The target was a DUF3467 domain-containing protein from Leptospiraceae.

Target sequence: MSTAPNIPNESKIEIHLDPEILKGTFANVTNIGHAKEEFILDYLFIQQHPAPFGKLVSRMILTPGHAKRLLQALQENIRRYEEQFGTIDTGVSVPTNRTLQ

Starting minibinder: SLAEKVRKMSEEELEEFLRSEGLAEYQVRIVILLKKAKFSAEFQAYFIEQFERYGKNYQMVAANGKPVKPGDSAEEIMKILGLDKQ

Computed backbone of the complex, before any changes:
């Protein structure tokens, strides 16, 4: 009945849900860094008004492969979103005809 | 601590310190803009530490803007971060 932690890829991984995490947290800046073996995603909340305030809200550490797959998955999700709801306007366009991703 | 050192420095002292630590010019500009905008010394130190650890491989992306790039001027960085109308 103790832990059964080390059977990745062949059995279900038990998922624990922390209510504090499920609430989510607002962030308006993402800082992205990398070294040979890691990608860092820092999520920050930065405001200037009514007073200057900055806070590191979350730091995620990904392997390079995981970061690349995350990019690919996010791109596909955005594509599906835009098909259903229309083009997202970021104010800073990359070329966005259907042959460019 | 680095935050304690940064809190005691003027903008000119901090700029010189950051260059002596090897930060690129755009990284120096980011930290100095935070100091001018009166963000805490702890927040300034956080950026310094990331820039020291990751060098130019550390990018800032605002929710409504482009990533900050090497070579961006202070004015461009302020616009990207939304700090240019203060």
């Amino acid at each position: 009945m103790s832990t059964a932690p080390n059977i990745p890829n062949e059995s279900k991984i038990e998922i624990h849900l922390d209510p504090e995490i499920l609430k989510g947290t607002f962030a308006n800046v993402t800082n992205i860094g990398h070294a040979k073996e890691e990608f860092i995603l820092d999520y920050l909340f930065i405001q200037q008004h009514p007073a200057p305030f900055g806070k590191l809200v979350s730091r995620m550490i990904l392997t390079p492969g995981h970061a690349k797959r995350l990019l690919q998955a996010l791109q596909e999700n955005i594509r599906r979103y835009e098909e259903q709801f229309g083009t997202i306007d970021t104010g800073v366009s990359v070329p966005t005809n259907r042959t460019l991703q | 601590s680095l935050a304690e050192k940064v809190r005691k420095m003027s903008e000119e002292e901090l700029e010189e310190f950051l260059r002596s630590e090897g930060l690129a010019e755009y990284q120096v500009r980011i930290v100095i803009l935070l100091k001018k905008a009166k963000f805490s010394a702890e927040f300034q130190a956080y950026f310094i530490e990331q820039f020291e650890r990751y060098g130019k491989n550390y990018q800032m992306v605002a929710a409504n803007g482009k990533p900050v790039k090497p070579g961006d001027s202070a004015e461009e960085i302020m616009k990207i971060l939304g700090l240019d109308k203060q």

All structures and binding outcomes described here were computed predictions, not laboratory measurements.

## Mutant 1

F39H replaced a binder loop phenylalanine that lay against target Ile46, Gln47, Pro52, Phe53 and Gly54, while K66V replaced a lysine touching target Val92. The mutant was predicted to perform on a par with the starting design, which remained the incumbent. His39 kept target Pro52 and Phe53 and hydrogen-bonded to Gln48, perhaps offsetting the lost packing. Val66 still touched target Val92.

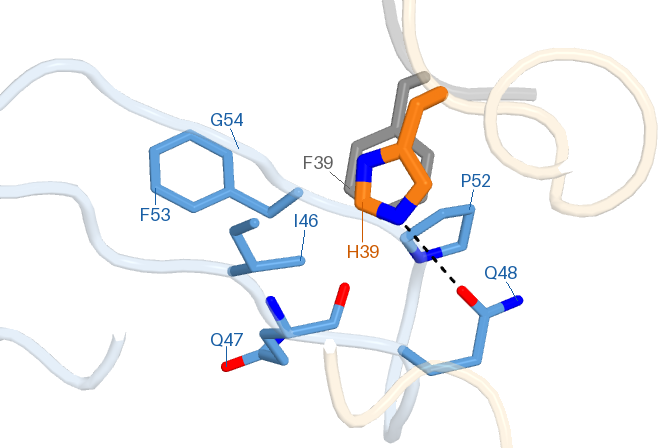
F39H beside target Ile46, Gln48, Pro52 and Phe53, with the old side chain gray, the new one orange and target residues blue. Throughout, dashed lines are the polar contacts of just the one model drawn; the discussion ignores those that don't recur across predictions.

## Mutant 2

F39K changed the same phenylalanine, Y46R removed a helix tyrosine contacting target Asp42 and Leu44, and A62I enlarged a strand residue grazing target Asn28 and Val29. The complex was predicted to form far less readily. No reliable pose emerged, although placing charges against hydrophobic surface was a plausible cost.

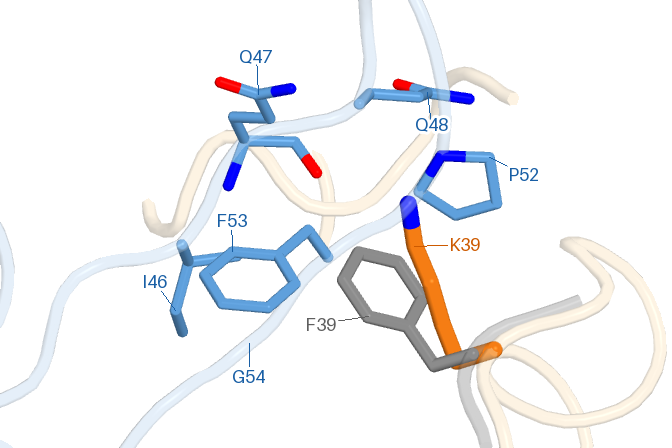
F39K, overlaid on the earlier pose, near target Ile46, Pro52 and Phe53.

## Mutant 3

A63E and L83F altered binder loop residues touching target Asn28 and Gln48, respectively. The binder was expected to be about as able to bind as before. Glu63 lost its packing but kept the backbone hydrogen bond to target Asn28, which may have mattered more. Phe83 only brushed the target.

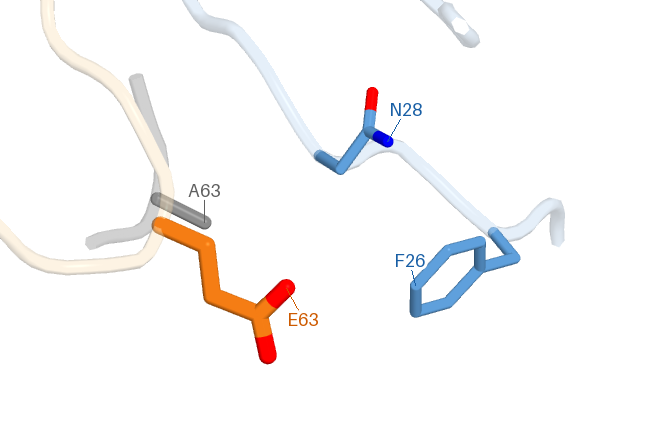
A63E beside target Phe26 and Asn28.

## Mutant 4

L34F enlarged a helix residue without steady target contact. Y58F removed the hydroxyl from a strand tyrosine that bonded to target Asp42 and lay over Asn31, Ile32 and Gly33. Predicted binding improved, making this the incumbent.

Phe34 reached target Ile46, while Phe58 retained only target Asn31. Binder Tyr46 gained a hydrogen bond to target Asn31 and packing against Asp42. Added hydrophobic contact or a better-seated Tyr46 could have helped, but neither substitution was tested alone.

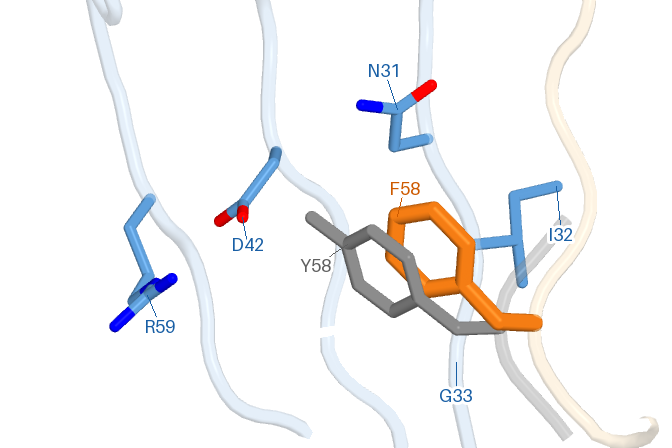
Y58F beside target Asn31, Ile32, Gly33 and Asp42.

## Mutant 5

A37S changed a helix alanine grazing target Gln48 and Pro52, and N64A changed a loop residue with no lasting contact. This form performed worse than the incumbent in prediction. Neither new residue engaged the target appreciably, and binder Phe34 lost target Ile46, suggesting an indirect shift in packing.

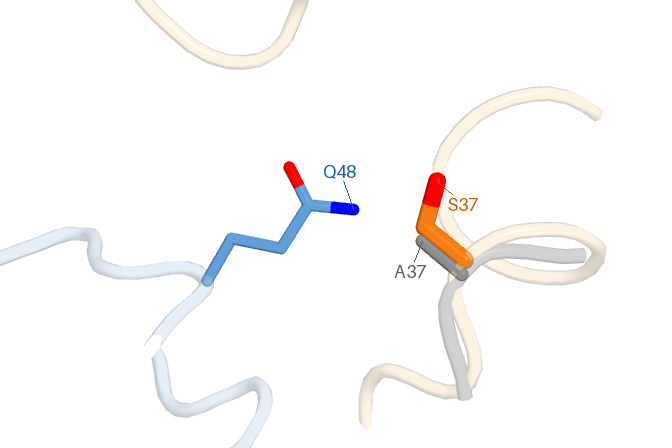
A37S beside target Gln48.

## Mutant 6

R53K replaced the binder's salt-bridge partner for target Glu38, F58Y restored the tyrosine over target Asn31, and A63P changed a residue backbone-bonded to target Asn28. The modelled complex formed less readily.

Tyr58 recovered its original contacts, but the salt bridge and backbone bond disappeared. Lysine's shorter reach and proline's missing amide hydrogen could explain those losses, though blame could not be apportioned.

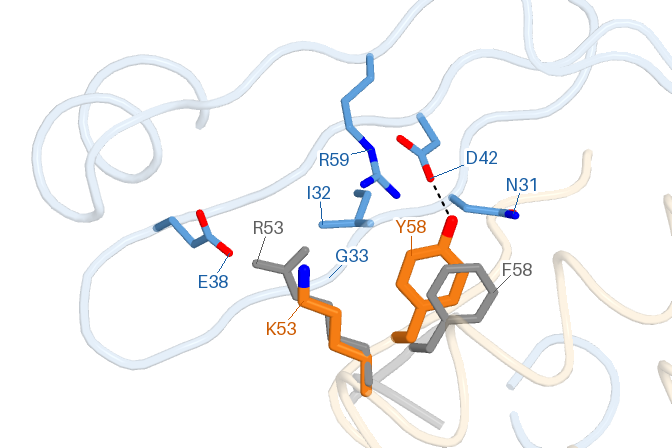
F58Y and R53K near target Asn31, Glu38 and Asp42.

## Mutant 7

Y46W replaced the tyrosine hydrogen-bonded to target Asn31 and Asp42, while K85Y changed a loop lysine without steady contact. The binder was predicted to be less able to bind. Trp46 rested against target Asp42, Leu44 and Leu56 but made neither hydrogen bond, and Tyr85 merely skimmed target Gln48. Extra ring surface apparently did not replace the hydroxyl.

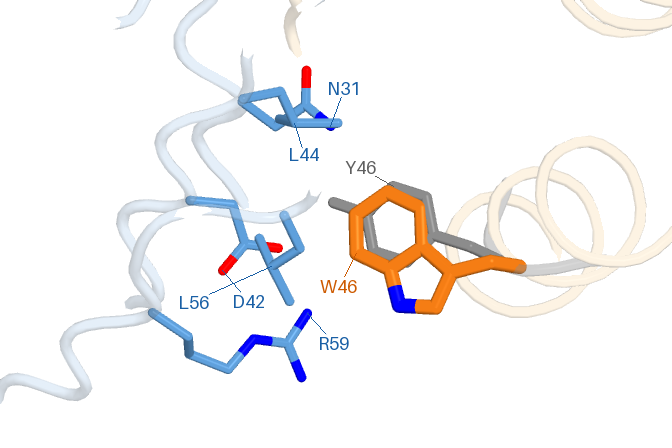
Y46W among target Asn31, Asp42, Leu44 and Leu56.

## Mutant 8

A37S, near target Gln48 and Pro52, returned with Q50M, at a helix glutamine that by now only grazed target Asp42 and Arg59. Computed binding improved, and both substitutions were carried forward.

Both new side chains stayed marginal, while binder Met60 gained target Val29. Methionine may have been cheaper to shield from water than glutamine, but the contacts gave no clear explanation.

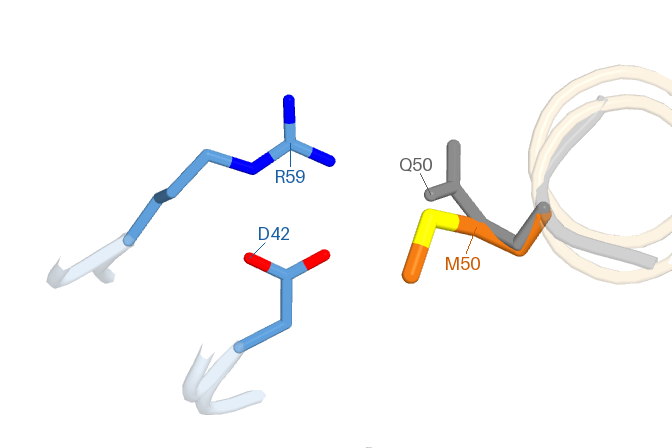
Q50M beside target Asp42 and Arg59.

## Mutant 9

F39Y added a hydroxyl to the ring at the target's Ile46 and Pro52 patch, and A62L enlarged the alanine skimming target Asn28 and Val29. The mutant was predicted to perform worse than the incumbent.

Tyr39 bonded to the target's Gln47 backbone but lost Gly54. Leu62 gained target Val29 as binder Met60 lost it, so both substitutions seemed to trade away existing packing.

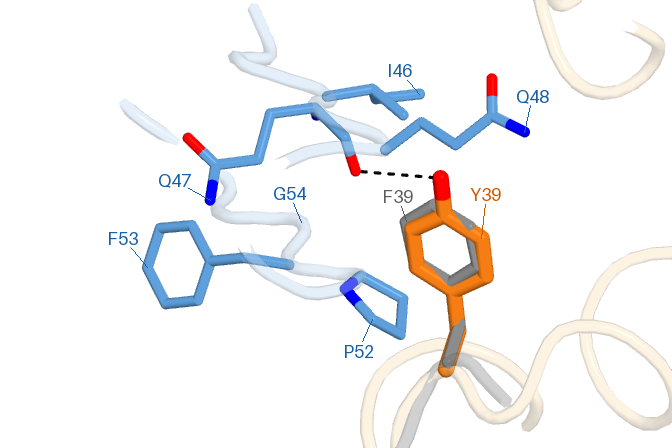
F39Y beside target Ile46, Gln47, Pro52 and Gly54.

## Mutant 10

S37N changed the serine bordering target Gln48 and Pro52, and M60F replaced the strand methionine on target Val29. The complex was expected to form far less readily.

Asn37 hydrogen-bonded to target Gln48, Phe60 lay on target Asn31 instead of Val29, and binder Phe39 lost target Gly54. A rigid ring may have fitted poorly, though these shifts hardly explained so large a drop.

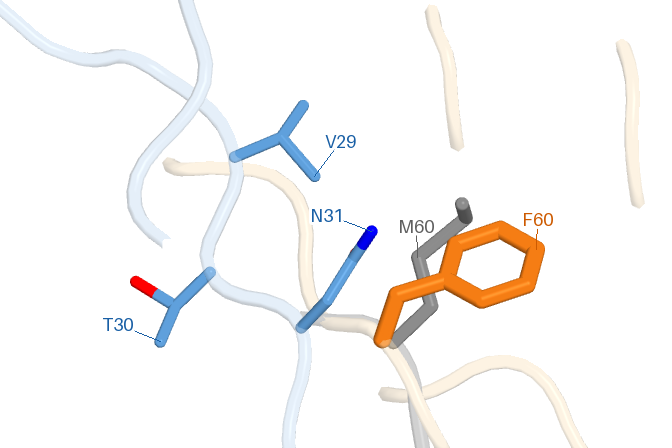
M60F beside target Val29, Thr30 and Asn31.

## Mutant 11

S37N and M50N altered two marginal contacts, while N57L replaced a loop asparagine that packed against target His34 and bonded to its backbone. The prediction left the binder far less able to bind. Without a trustworthy pose the cause was uncertain, but asparagine may have supported a backbone shape that leucine disfavors.

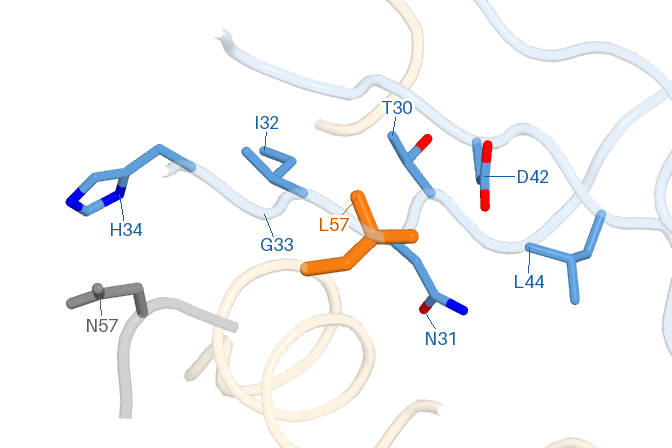
N57L, overlaid on the earlier pose, near target Gly33 and His34.

## Mutant 12

M60S shortened the side chain on target Val29, and V61W enlarged a residue backbone-paired with target Thr30. Predicted binding weakened. Ser60 hydrogen-bonded to target Asn31, while Trp61 kept the pairing and covered target Thr30 and Ile32. These gains possibly failed to repay the lost methionine packing.

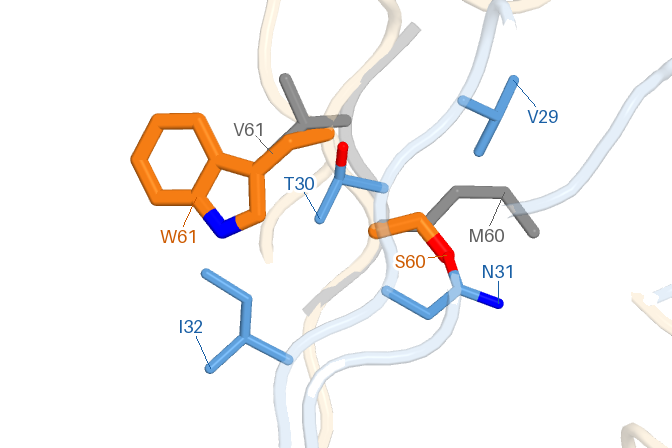
V61W and M60S along target Val29 through Ile32.

## Mutant 13

Y54N removed a helix ring that covered target Gly33, His34 and Ile40 and hydrogen-bonded to Glu38. K66F changed a loop lysine now lacking steady contact. The modelled mutant performed worse than the incumbent.

Asn54 kept target Gly33 and bonded to the His34 backbone, while binder Asn57 lost its own bond there. Phe66 reached target Thr90 and Gly91, probably too little to replace the tyrosine's contacts.

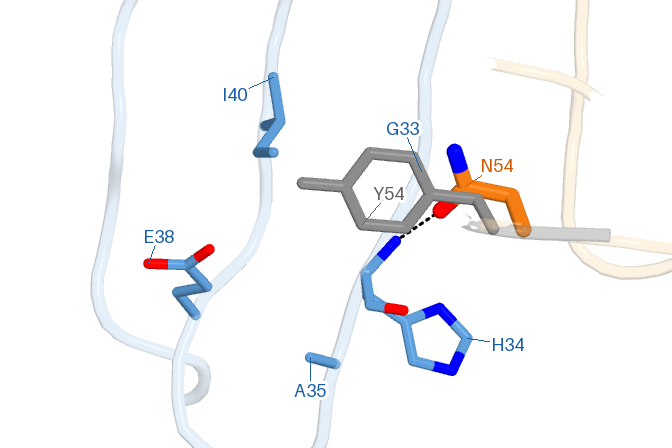
Y54N beside target Gly33, His34, Glu38 and Ile40.

## Mutant 14

L23I, K66G and G71D changed binder loop residues that made no persistent target contact. The complex was predicted to form more readily, and this mutant became the incumbent.

None of the new residues engaged the target, but binder Met60 gained target Asn31 and binder Ala62 gained target Val29. The loops may have let the strand settle closer, though no single substitution could be credited.

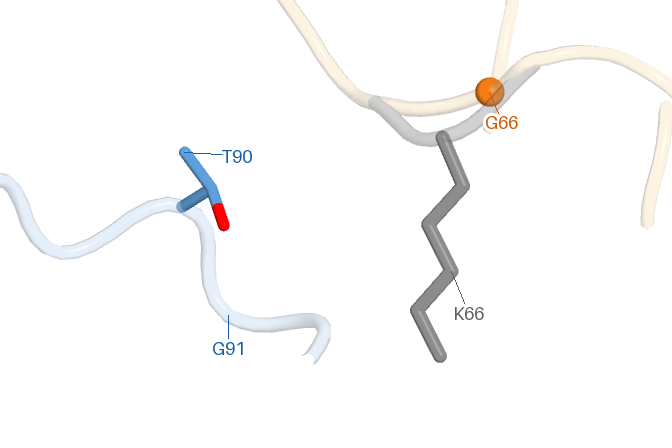
K66G near target Thr90 and Gly91.

## Mutant 15

F39M replaced the ring on target Ile46, Pro52, Phe53 and Gly54, and M50I changed a methionine brushing target Asn31, Ile40, Asp42 and Arg59. The binder was expected to bind about as well, so the incumbent stayed.

Met39 kept only target Pro52 and Phe53. New packing, including Ile50 against target Ile40, may have compensated.

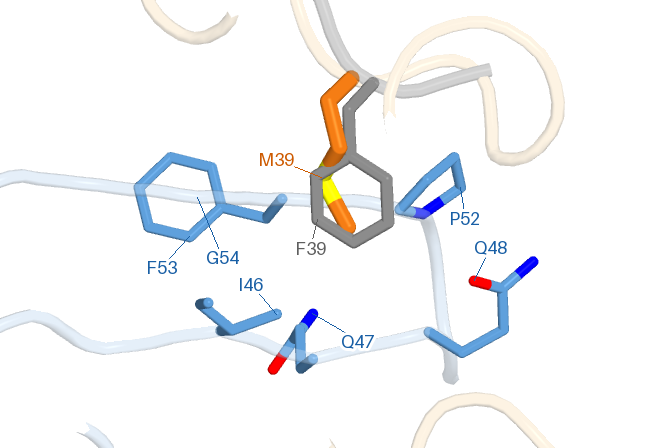
F39M beside target Ile46, Pro52, Phe53 and Gly54.

## Mutant 16

F43H changed a helix ring on target Leu44, Ile46 and Gly54. Q59N altered a residue backbone-paired with target Ile32, and M60K replaced the methionine on target Val29 and Asn31. Computed binding weakened sharply. No dependable pose was found, but making two hydrophobic contacts polar or charged was a likely cost.

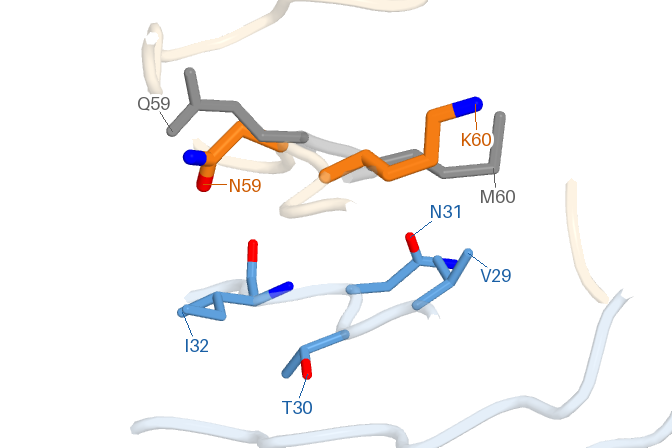
M60K and Q59N near target Val29 through Ile32.

## Mutant 17

S37P replaced a helix serine grazing target Pro52, and F39H again replaced the ring on the adjoining target patch. This form was predicted to perform far worse than the incumbent.

Neither new residue held a steady contact, and binder Leu83 now touched target Ile46. Since His39 was tolerated in mutant 1, helix distortion by proline was plausible, although the backgrounds also differed.

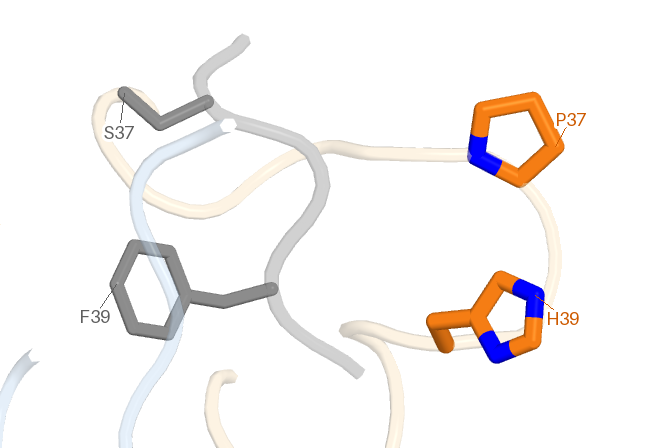
F39H and S37P, with the old binder overlaid on the new pose and no target residue close enough to draw.

## What the predictions favored

The best design was mutant 14, which carried L23I, L34F, A37S, Q50M, Y58F, K66G and G71D. It was predicted to bind far better than the starting design, with a confidently modelled interface.

Final sequence: SLAEKVRKMSEEELEEFLRSEGIAEYQVRIVILFKKSKFSAEFQAYFIEMFERYGKNFQMVAANGGPVKPDDSAEEIMKILGLDKQ

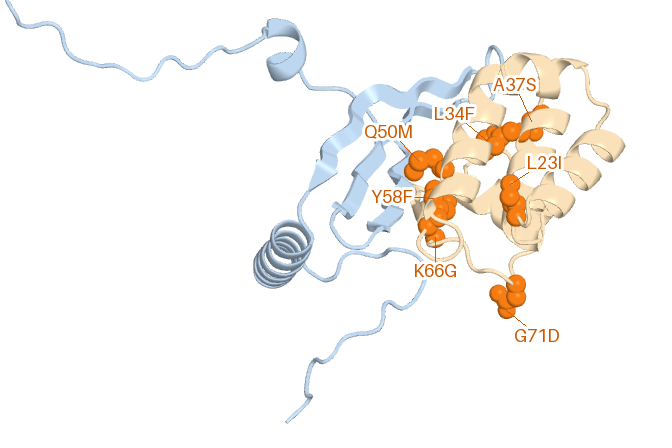
The final complex, with the target pale blue, the binder pale orange and side chains differing from the start as orange spheres.

The predictions favored a binder strand and its flanking loops paired with the target backbone, joining binder Asn57, Gln59, Val61 and Ala63 to target His34, Ile32, Thr30 and Asn28. Nonpolar binder Phe58, Met60 and Ala62 covered target Val29 and Asn31, and every mutant that replaced the flexible Met60 fared worse.

Binder phenylalanines 34, 39, 43 and 47 covered the hydrophobic surface around target Leu44, Ile46, Pro52 and Phe53, although position 39 accepted histidine or methionine in some combinations. The target's acidic residues were best met by binder Tyr46, bonding to target Asp42, and by binder Arg53 and Tyr54, engaging target Glu38. Binder position 50 accommodated nonpolar methionine or isoleucine.

The predictions disfavored charges at hydrophobic contacts, proline at binder positions 37 and 63, and replacement of binder Tyr46 or Tyr54. New contacts seldom helped when they displaced established ones. Because every mutant combined substitutions, these preferences for individual positions remained inferences.